Q: What is the target, and where does the binder sit?

A: It is the biofilm growth-associated repressor from Pseudomonadota. The binder, a nanobody, is modelled against a helical surface and the adjoining C-terminal tail.

Q: Here are the sequences, numbered sequentially rather than by an antibody scheme.

Target: METPAIQETDYNLDAMRGAAYKASSLLKAMGNADRLMLLCQLSQGEHCVSDLEQKVGIGQPTLSQQLGVLREEMLVATRRDGKQIYYRVASAPVLAVLQVLYAQFCAPRPLFNDEAD

Starting nanobody: QWQLVESGGGLVQAGGSLRLSCTASGRISVLLIAGWYRQTAGNEREWVAYIKANGNTKYADSVKGRFTISRDNAKNTVYLQMNSLKPEDTAVYYCAARALVLTENTFLETDPSWGQGTPVTVSS

This is the structural model for those sequences.
């Protein structure tokens, strides 16, 4: 006496829970206004630390602390070029989430330089 | 790279309706802002309406209450529903938009792009 095997529609609650923990961890790492501003700036390309300080307006030691959190969580990566350390986004899921947040919350540049916008 | 293509223009009697479509194709993530402009011979393009990615819309006074802009993100398409058309709505209608383009580790807001235009004639 055997019931028919069920394929492709079976859900694995353990796998779903694992995915939820990964997503929650990513969202917690992103869930800080300073870190979001840093990630948004880095989504435009690589930046060295002094460039980030100037463009984002986050001073030391907070800047180093927040970049450290992002690096520890593997959301950003670094490379050394002489005396400079450059940061870049290193997480495809982060980039995907950031673009949604950008589209929803950040005002786009106007289509043209006129009063219509 | 990416492009915008308009469709849906044509000849219609005053009081009638047309629906314009503007479809984005190519490597884009989302249209951040898209809008419609129109142009008659010898004049500058006139803004008609826009819609943002968050759904916010705005209309020129001359079309409020008659035109509705909407979007279908699954199709990368923006629509302009034009009702109660008047002869003075006769023009070539152009779609314009800025998009986000996703690269390997970045996204960038593009400069505006234009469609080729779709003519609309409203006869009396």
């Amino acid at each position: 006496m055997e019931t028919p095997a069920i394929q492709e529609t079976d859900y694995n609650l353990d796998a779903m829970r694992g995915a939820a923990y990964k997503a929650s961890s990513l969202l917690k790492a992103m869930g800080n206004a300073d870190r979001l501003m840093l990630l948004c700036q880095l989504s435009q390309g690589e930046h060295c630390v002094s460039d980030l300080e100037q463009k984002v307006g986050i001073g030391q030691p907070t800047l180093s602390q927040q970049l450290g959190v992002l690096r520890e969580e593997m959301l950003v990566a670094t490379r050394r070029d002489g005396k400079q350390i450059y940061y870049r986004v290193a997480s495809a899921p982060v980039l995907a989430v950031l673009q949604v947040l950008y589209a929803q919350f950040c005002a786009p540049r106007p289509l043209f330089n006129d009063e219509a916008d | 790279q990416w492009q915008l293509v308009e469709s849906g223009g044509g000849l219609v009697q005053a009081g009638g309706s047309l629906r314009l479509s503007c479809t984005a194709s190519g490597r884009i993530s989302v249209l951040l802002i898209a809008g419609w402009y129109r142009q008659t011979a010898g004049n500058e393009r006139e803004w008609v309406a826009y819609i943002k990615a968050n759904g916010n819309t705005k209309y020129a006074d001359s079309v409020k209450g008659r035109f509705t802009i909407s979007r279908d993100n699954a199709k990368n398409t923006v629509y302009l529903q034009m009702n109660s058309l008047k002869p003075e709505d006769t023009a070539v209608y152009y779609c314009a938009a800025r998009a986000l383009v996703l690269t390997e580790n970045t996204f960038l807001e593009t400069d505006p792009s234009w469609g080729q235009g779709t003519p609309v004639t409203v006869s009396s």

How is each step judged?

A: Against the parent sequence, meaning the best design so far. All structures and outcomes here come from computation, not laboratory measurement.

Q: The first step changes the binder's serine 29 to leucine and lysine 52 to phenylalanine. Ser29 in CDR1 hydrogen-bonds to target Gln99, and Lys52 in CDR2 rests against target Pro108. How does the variant compare?

A: It is predicted to bind more weakly, so the parent stays. Both new side chains keep those neighbours, but Leu29 cannot form the hydrogen bond, which may contribute to the loss.

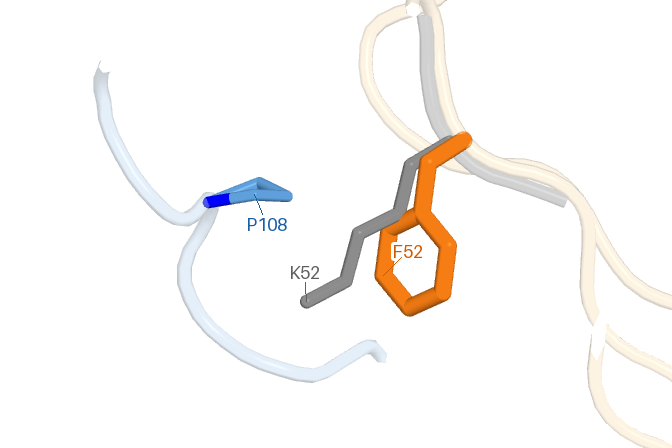
Lysine 52 to phenylalanine near target Pro108, with the old side chain gray, the new one orange and target residues blue. Dashes in these pictures mark polar contacts in a single prediction; the discussion ignores those that don't recur across predictions.

Q: Next come isoleucine 33 to valine, leucine 102 to phenylalanine, asparagine 105 to arginine and phenylalanine 107 to arginine. Ile33 touches target Pro108 and Leu111. In CDR3, Leu102 meets target Leu95, Asn105 grazes it, and Phe107 lies among target Ser43, Leu95, Leu98, Gln99 and Tyr102. Would binding be unaffected?

A: No, predicted binding drops sharply, and no reliable complex emerges. Placing arginine's charge in the largely hydrophobic surroundings of position 107 is one plausible cause.

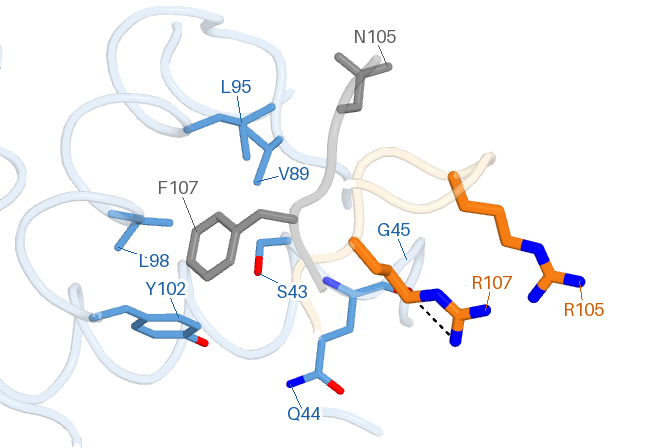
Phenylalanine 107 and asparagine 105, each to arginine, near target Val89, Leu95 and Tyr102.

Q: What do valine 30 to tryptophan and phenylalanine 107 to tyrosine do? Val30 in CDR1 only brushes target Ala103, while Phe107 occupies that helical patch.

A: They severely impair predicted binding, leaving the nanobody's placement uncertain. Tyrosine's hydroxyl or tryptophan's bulk may be hard to accommodate.

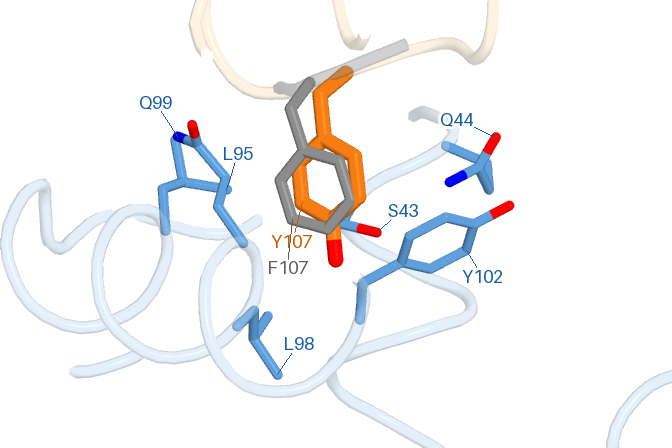
Phenylalanine 107 to tyrosine among target Ser43, Leu95, Leu98 and Tyr102.

Q: How does serine 29 to leucine fare with threonine 106 to tryptophan? Ser29 hydrogen-bonds to target Gln99, and Thr106 in CDR3 touches target Ser43 and Gln44.

A: Modelled binding is weaker than the parent's. Trp106 also reaches target Gly45, but the hydrogen bond goes and binder Leu102 leaves target Leu95. Those losses may outweigh the added surface.

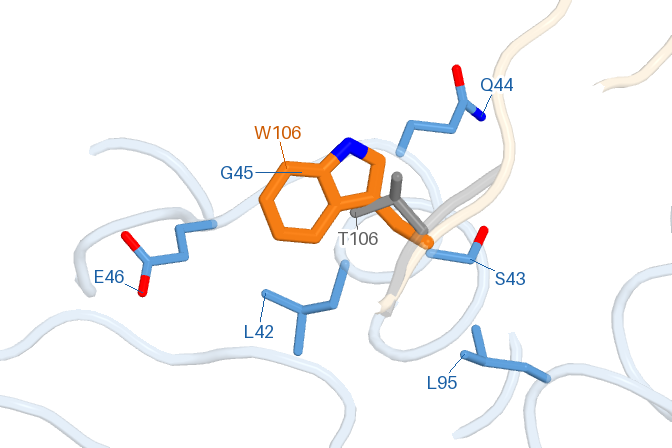
Threonine 106 to tryptophan beside target Ser43, Gln44 and Gly45.

Q: In CDR3, Leu100 lies against target Gln99 and Tyr102, and Thr110's backbone hydrogen-bonds to target Arg109. Would leucine 100 to histidine and threonine 110 to tyrosine leave binding unchanged?

A: No, computed binding falls steeply, with no dependable arrangement of the chains. Polar histidine may suit the target's aromatic ring less than leucine, though its effect is not isolated.

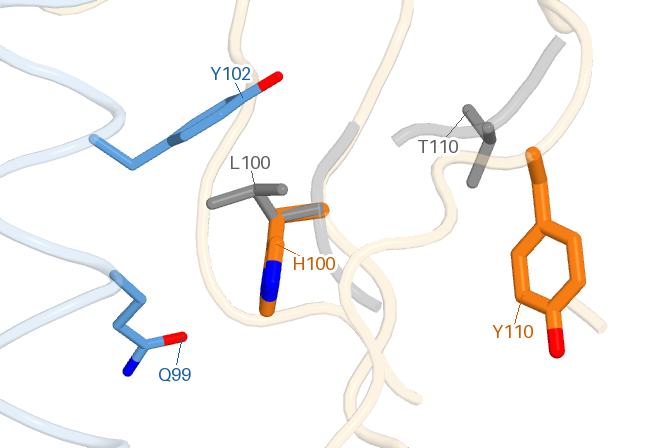
Leucine 100 to histidine and threonine 110 to tyrosine, overlaid on the parent's pose near target Gln99 and Tyr102.

Q: Explain the effect of asparagine 105 to tyrosine and proline 112 to phenylalanine. Asn105 skims the area around target Val89, and binder Pro112 touches target Phe112.

A: They are predicted to impair binding. Tyr105 spreads over target Val89 to Ala92, and the new phenylalanine retains proline's partner. The contacts do not explain the decline.

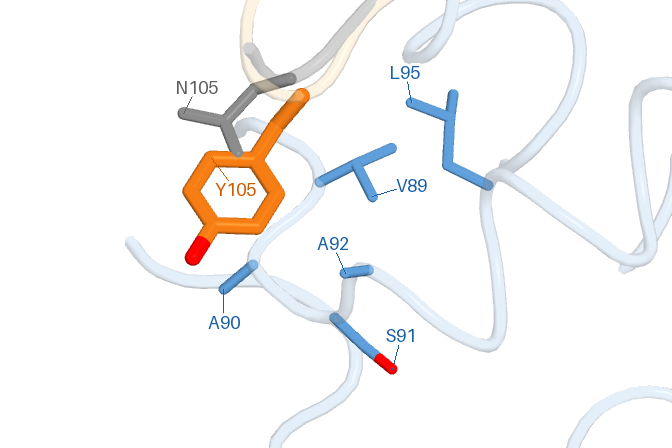
Asparagine 105 to tyrosine near target Val89, Ala90, Ser91 and Ala92.

Q: Lys58 in CDR2 grazes target Ala116, and Ala96 at the base of CDR3 just reaches target Leu111 and Phe112. How does a variant with lysine 58 to leucine and alanine 96 to phenylalanine bind?

A: More weakly, by prediction. Leu58 has no stable partner. Phe96 meets target Leu111, but binder Tyr37 loses target Phe112, suggesting that the ring disturbs nearby packing.

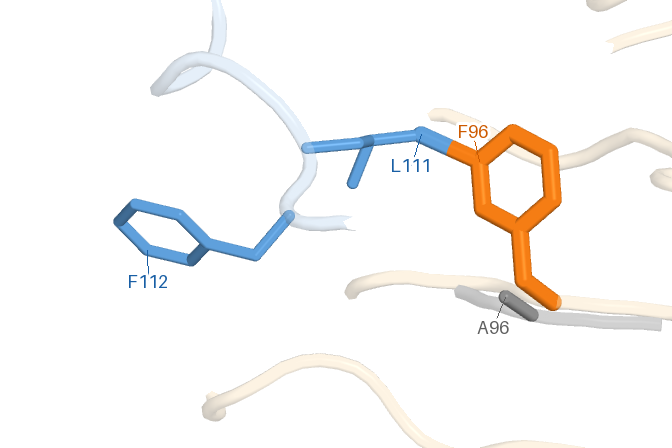
Alanine 96 to phenylalanine beside target Leu111 and Phe112.

Q: Is binding indifferent to valine 30 to leucine and phenylalanine 107 to leucine? Val30 still brushes target Ala103, and Phe107 spans the patch around target Leu98.

A: No, predicted binding rises, and both replacements enter the parent sequence. Leu30 reaches target Gln99. Leu107 keeps the backbone hydrogen bond with target Ser43 and touches target Leu98 and Gln99, though some other contacts lapse. Leucine may fit more comfortably here, but either replacement could account for the gain.

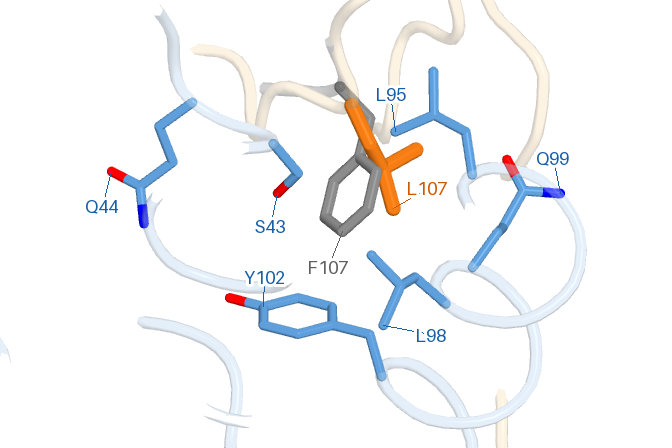
Phenylalanine 107 to leucine among target Ser43, Leu98, Gln99 and Tyr102.

Q: What follows from arginine 98 to tyrosine and leucine 100 to histidine? Arg98 in CDR3 hydrogen-bonds to the backbone of target Arg109 and Pro110, and Leu100 touches target Tyr102.

A: Expected binding is greatly impaired, and the docking is unresolved. Histidine again puts polarity at a packing position, although the tyrosine could also be responsible.

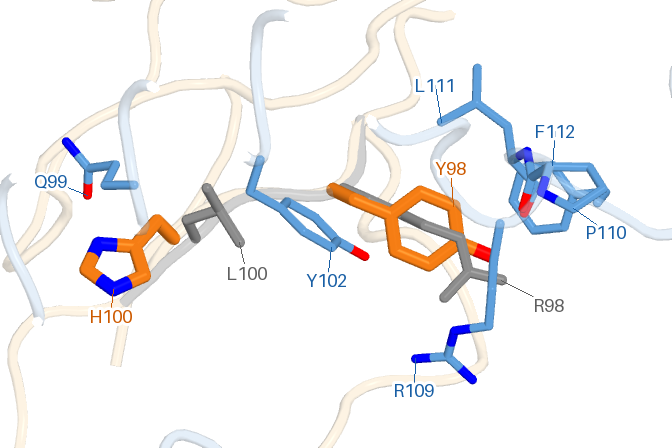
Arginine 98 to tyrosine and leucine 100 to histidine, overlaid on the parent's pose near target Tyr102 and Arg109.

Q: Compare asparagine 54 to leucine plus arginine 98 to glutamate with the parent. Asn54 in CDR2 touches target Gln104, and Arg98 sits near the like charge of target Arg109.

A: The variant is predicted to bind much more weakly, with no trustworthy structure. Glutamate offers an opposite charge, but may sit poorly beside the tail's backbone carbonyls.

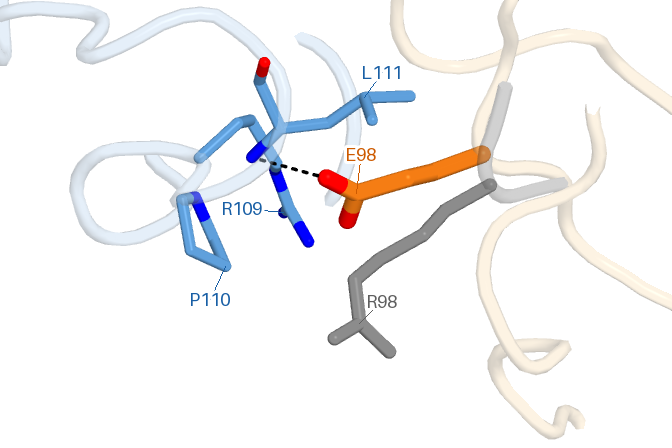
Arginine 98 to glutamate near target Arg109, Pro110 and Leu111.

Q: Leu102 contacts target Leu95, while Asp111 in CDR3 now scarcely reaches target Arg109. Would leucine 102 to isoleucine and aspartate 111 to glutamate be neutral?

A: No, computed binding rises, and both are carried forward. Ile102 touches target Leu95 and Gln99, and binder Leu100 regains that glutamine. Glu111 forms a salt bridge with target Arg109, plausibly thanks to its longer side chain.

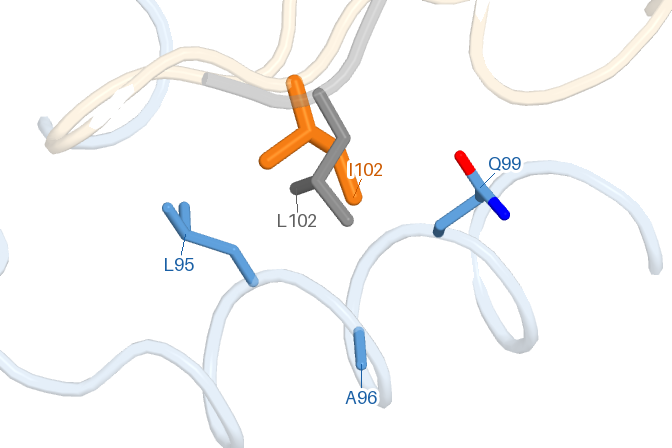
Leucine 102 to isoleucine beside target Leu95, Ala96 and Gln99.

Q: What do asparagine 105 to tyrosine and leucine 107 to isoleucine do? Asn105 now hydrogen-bonds to target Val89's backbone, and Leu107 touches target Leu98 and Gln99.

A: They strongly impair modelled binding. Tyr105 trades the hydrogen bond for packing against target Val89 and Ala90, while Ile107 shifts from target Leu98 toward Leu95 and Ser43. The lost bond or the altered branching could matter.

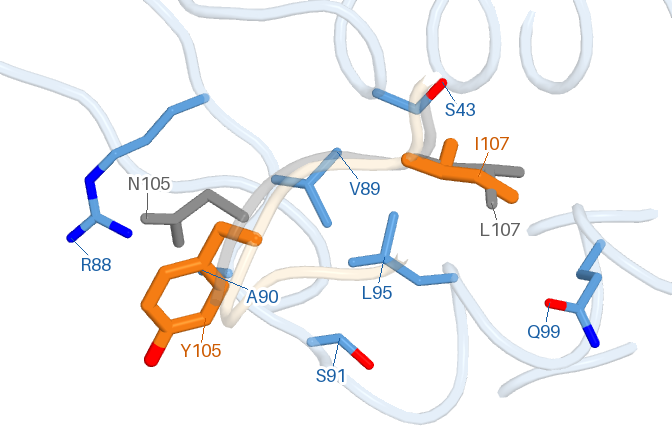
Leucine 107 to isoleucine and asparagine 105 to tyrosine near target Ser43, Val89 and Leu95.

Q: Consider serine 29 to histidine, tyrosine 50 to valine, arginine 98 to phenylalanine and glutamate 109 to tryptophan. Ser29 bonds to target Gln99, Tyr50 touches target Glu115, and Arg98 holds the tail's backbone. Glu109 hydrogen-bonds to target Tyr102 and pairs with target Arg109. How does this variant bind?

A: Far more weakly, the prediction says, without settling on a placement. Removing so much polar anchoring, including a salt bridge, is a likely reason.

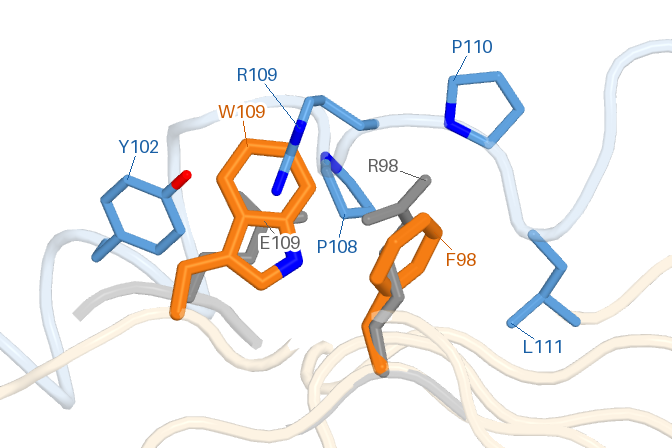
Glutamate 109 to tryptophan and arginine 98 to phenylalanine, overlaid on the parent's pose near target Tyr102 and Arg109.

Q: Would binding stay the same with arginine 98 to histidine, asparagine 105 to arginine, glutamate 109 to tyrosine and proline 112 to methionine? Arg98 and Glu109 engage target Arg109, Asn105 bonds to target Val89, and Pro112 meets target Phe112.

A: No, predicted binding drops heavily, and the new contacts cannot be assigned. Losing Glu109's charge may again contribute.

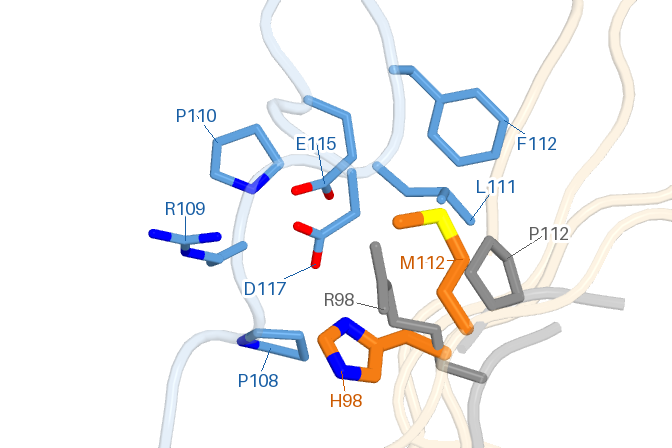
Arginine 98 to histidine and proline 112 to methionine near target Arg109, Leu111 and Phe112.

Q: Explain alanine 96 to valine, arginine 98 to leucine, valine 101 to arginine and leucine 108 to lysine, all in CDR3. Ala96 grazes target Leu111 and Phe112, Arg98 bonds to the tail's backbone, Val101 has no consistent partner, and Leu108 touches target Gln44.

A: Together they enhance predicted binding and join the parent sequence. Val96 nestles against target Leu111 and Phe112, Leu98 meets target Arg109 and Leu111, and framework Tyr37 gains hydrogen bonds to the tail's backbone. Arg101 remains unengaged, and Lys108 keeps target Gln44. Better hydrophobic fit and less charge repulsion may outweigh arginine's lost bonds, though no replacement is isolated.

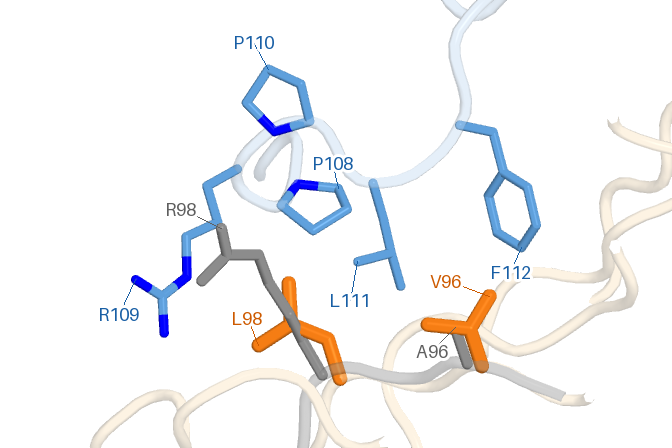
Arginine 98 to leucine and alanine 96 to valine near target Arg109, Leu111 and Phe112.

Q: Take alanine 97 to tyrosine, leucine 98 to glutamine, glutamate 111 to tyrosine and proline 112 to valine. Ala97 brushes target Leu111, Leu98 and Pro112 touch target Arg109 and Leu111, and Glu111 pairs with that arginine. How does binding compare?

A: It is expected to be much weaker, and no convincing complex forms. Sacrificing both the salt bridge and leucine's nonpolar surface may explain this.

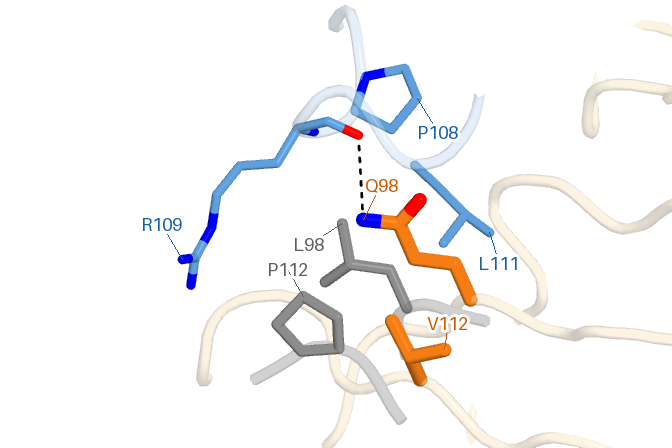
Leucine 98 to glutamine and proline 112 to valine near target Pro108, Arg109 and Leu111.

Q: Leu100 lies against target Gln99 and Tyr102, and Glu111 bridges to target Arg109. Would leucine 100 to arginine and glutamate 111 to glutamine leave binding unaffected?

A: No, modelled binding drops greatly. Arg100 keeps leucine's neighbours, but neutral Gln111 hardly reaches target Arg109, and binder Leu32 loses target Ala103 and Pro108. The broken charge pair and disturbed packing probably contribute.

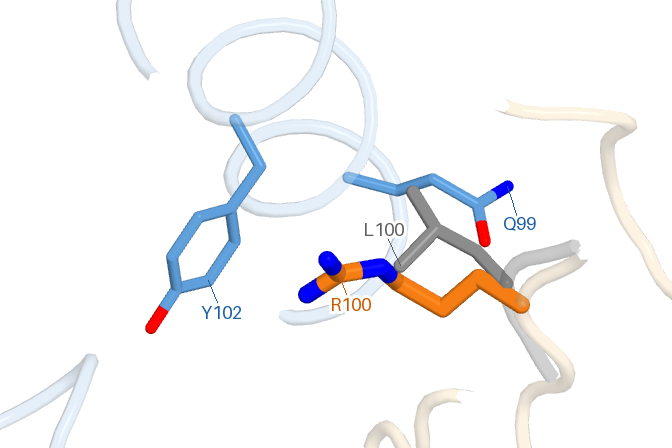
Leucine 100 to arginine beside target Gln99 and Tyr102.

Q: What is the effect of leucine 32 to tryptophan and glycine 35 to leucine, in CDR1? Leu32 touches target Tyr102, Ala103 and Pro108, while Gly35 lightly meets target Phe112.

A: They badly impair computed binding, so the parent stays. The geometry is uncertain, but both add bulk and may crowd the interface.

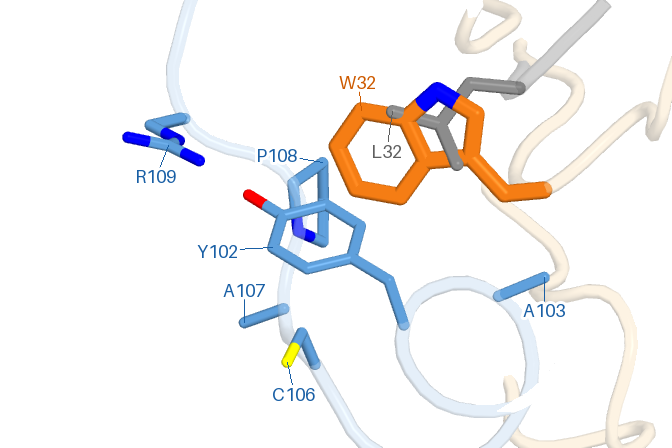
Leucine 32 to tryptophan near target Tyr102, Ala103 and Pro108.

Q: Which design is best overall?

A: The one carrying Leu30, Val96, Leu98, Arg101, Ile102, Leu107, Lys108 and Glu111. It is predicted to bind far better than the start, with a confidently modelled interface.

Final nanobody: QWQLVESGGGLVQAGGSLRLSCTASGRISLLLIAGWYRQTAGNEREWVAYIKANGNTKYADSVKGRFTISRDNAKNTVYLQMNSLKPEDTAVYYCVALALRITENTLKETEPSWGQGTPVTVSS

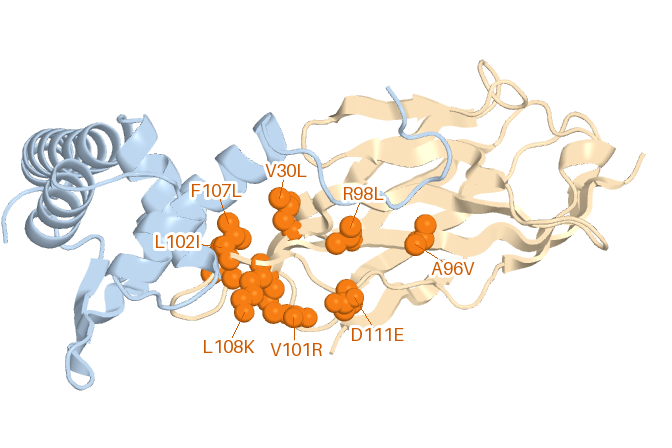
The final complex, with the target pale blue, the binder pale orange and side chains that differ from the start as orange spheres.

Q: What does this target want from a binder?

A: The predictions favor medium-sized aliphatic side chains. Binder Leu30, Leu32, Leu100, Ile102 and Leu107 cover the target helix from Leu95 to Ala103, while binder Val96 and Leu98 meet the tail around target Leu111. They also favor glutamates at binder positions 109 and 111, facing target Tyr102 and Arg109, and hydrogen bonds from binder Ser29, Tyr37, Asn105 and the backbone of Leu107.

They disfavor variants with polar side chains at binder position 100 or 107, bulky rings at 32, 96 or 98, or either glutamate's charge removed. Since the replacements come in groups, these preferences are inferences, but they point toward fitting shape and paired charges rather than simply adding contact.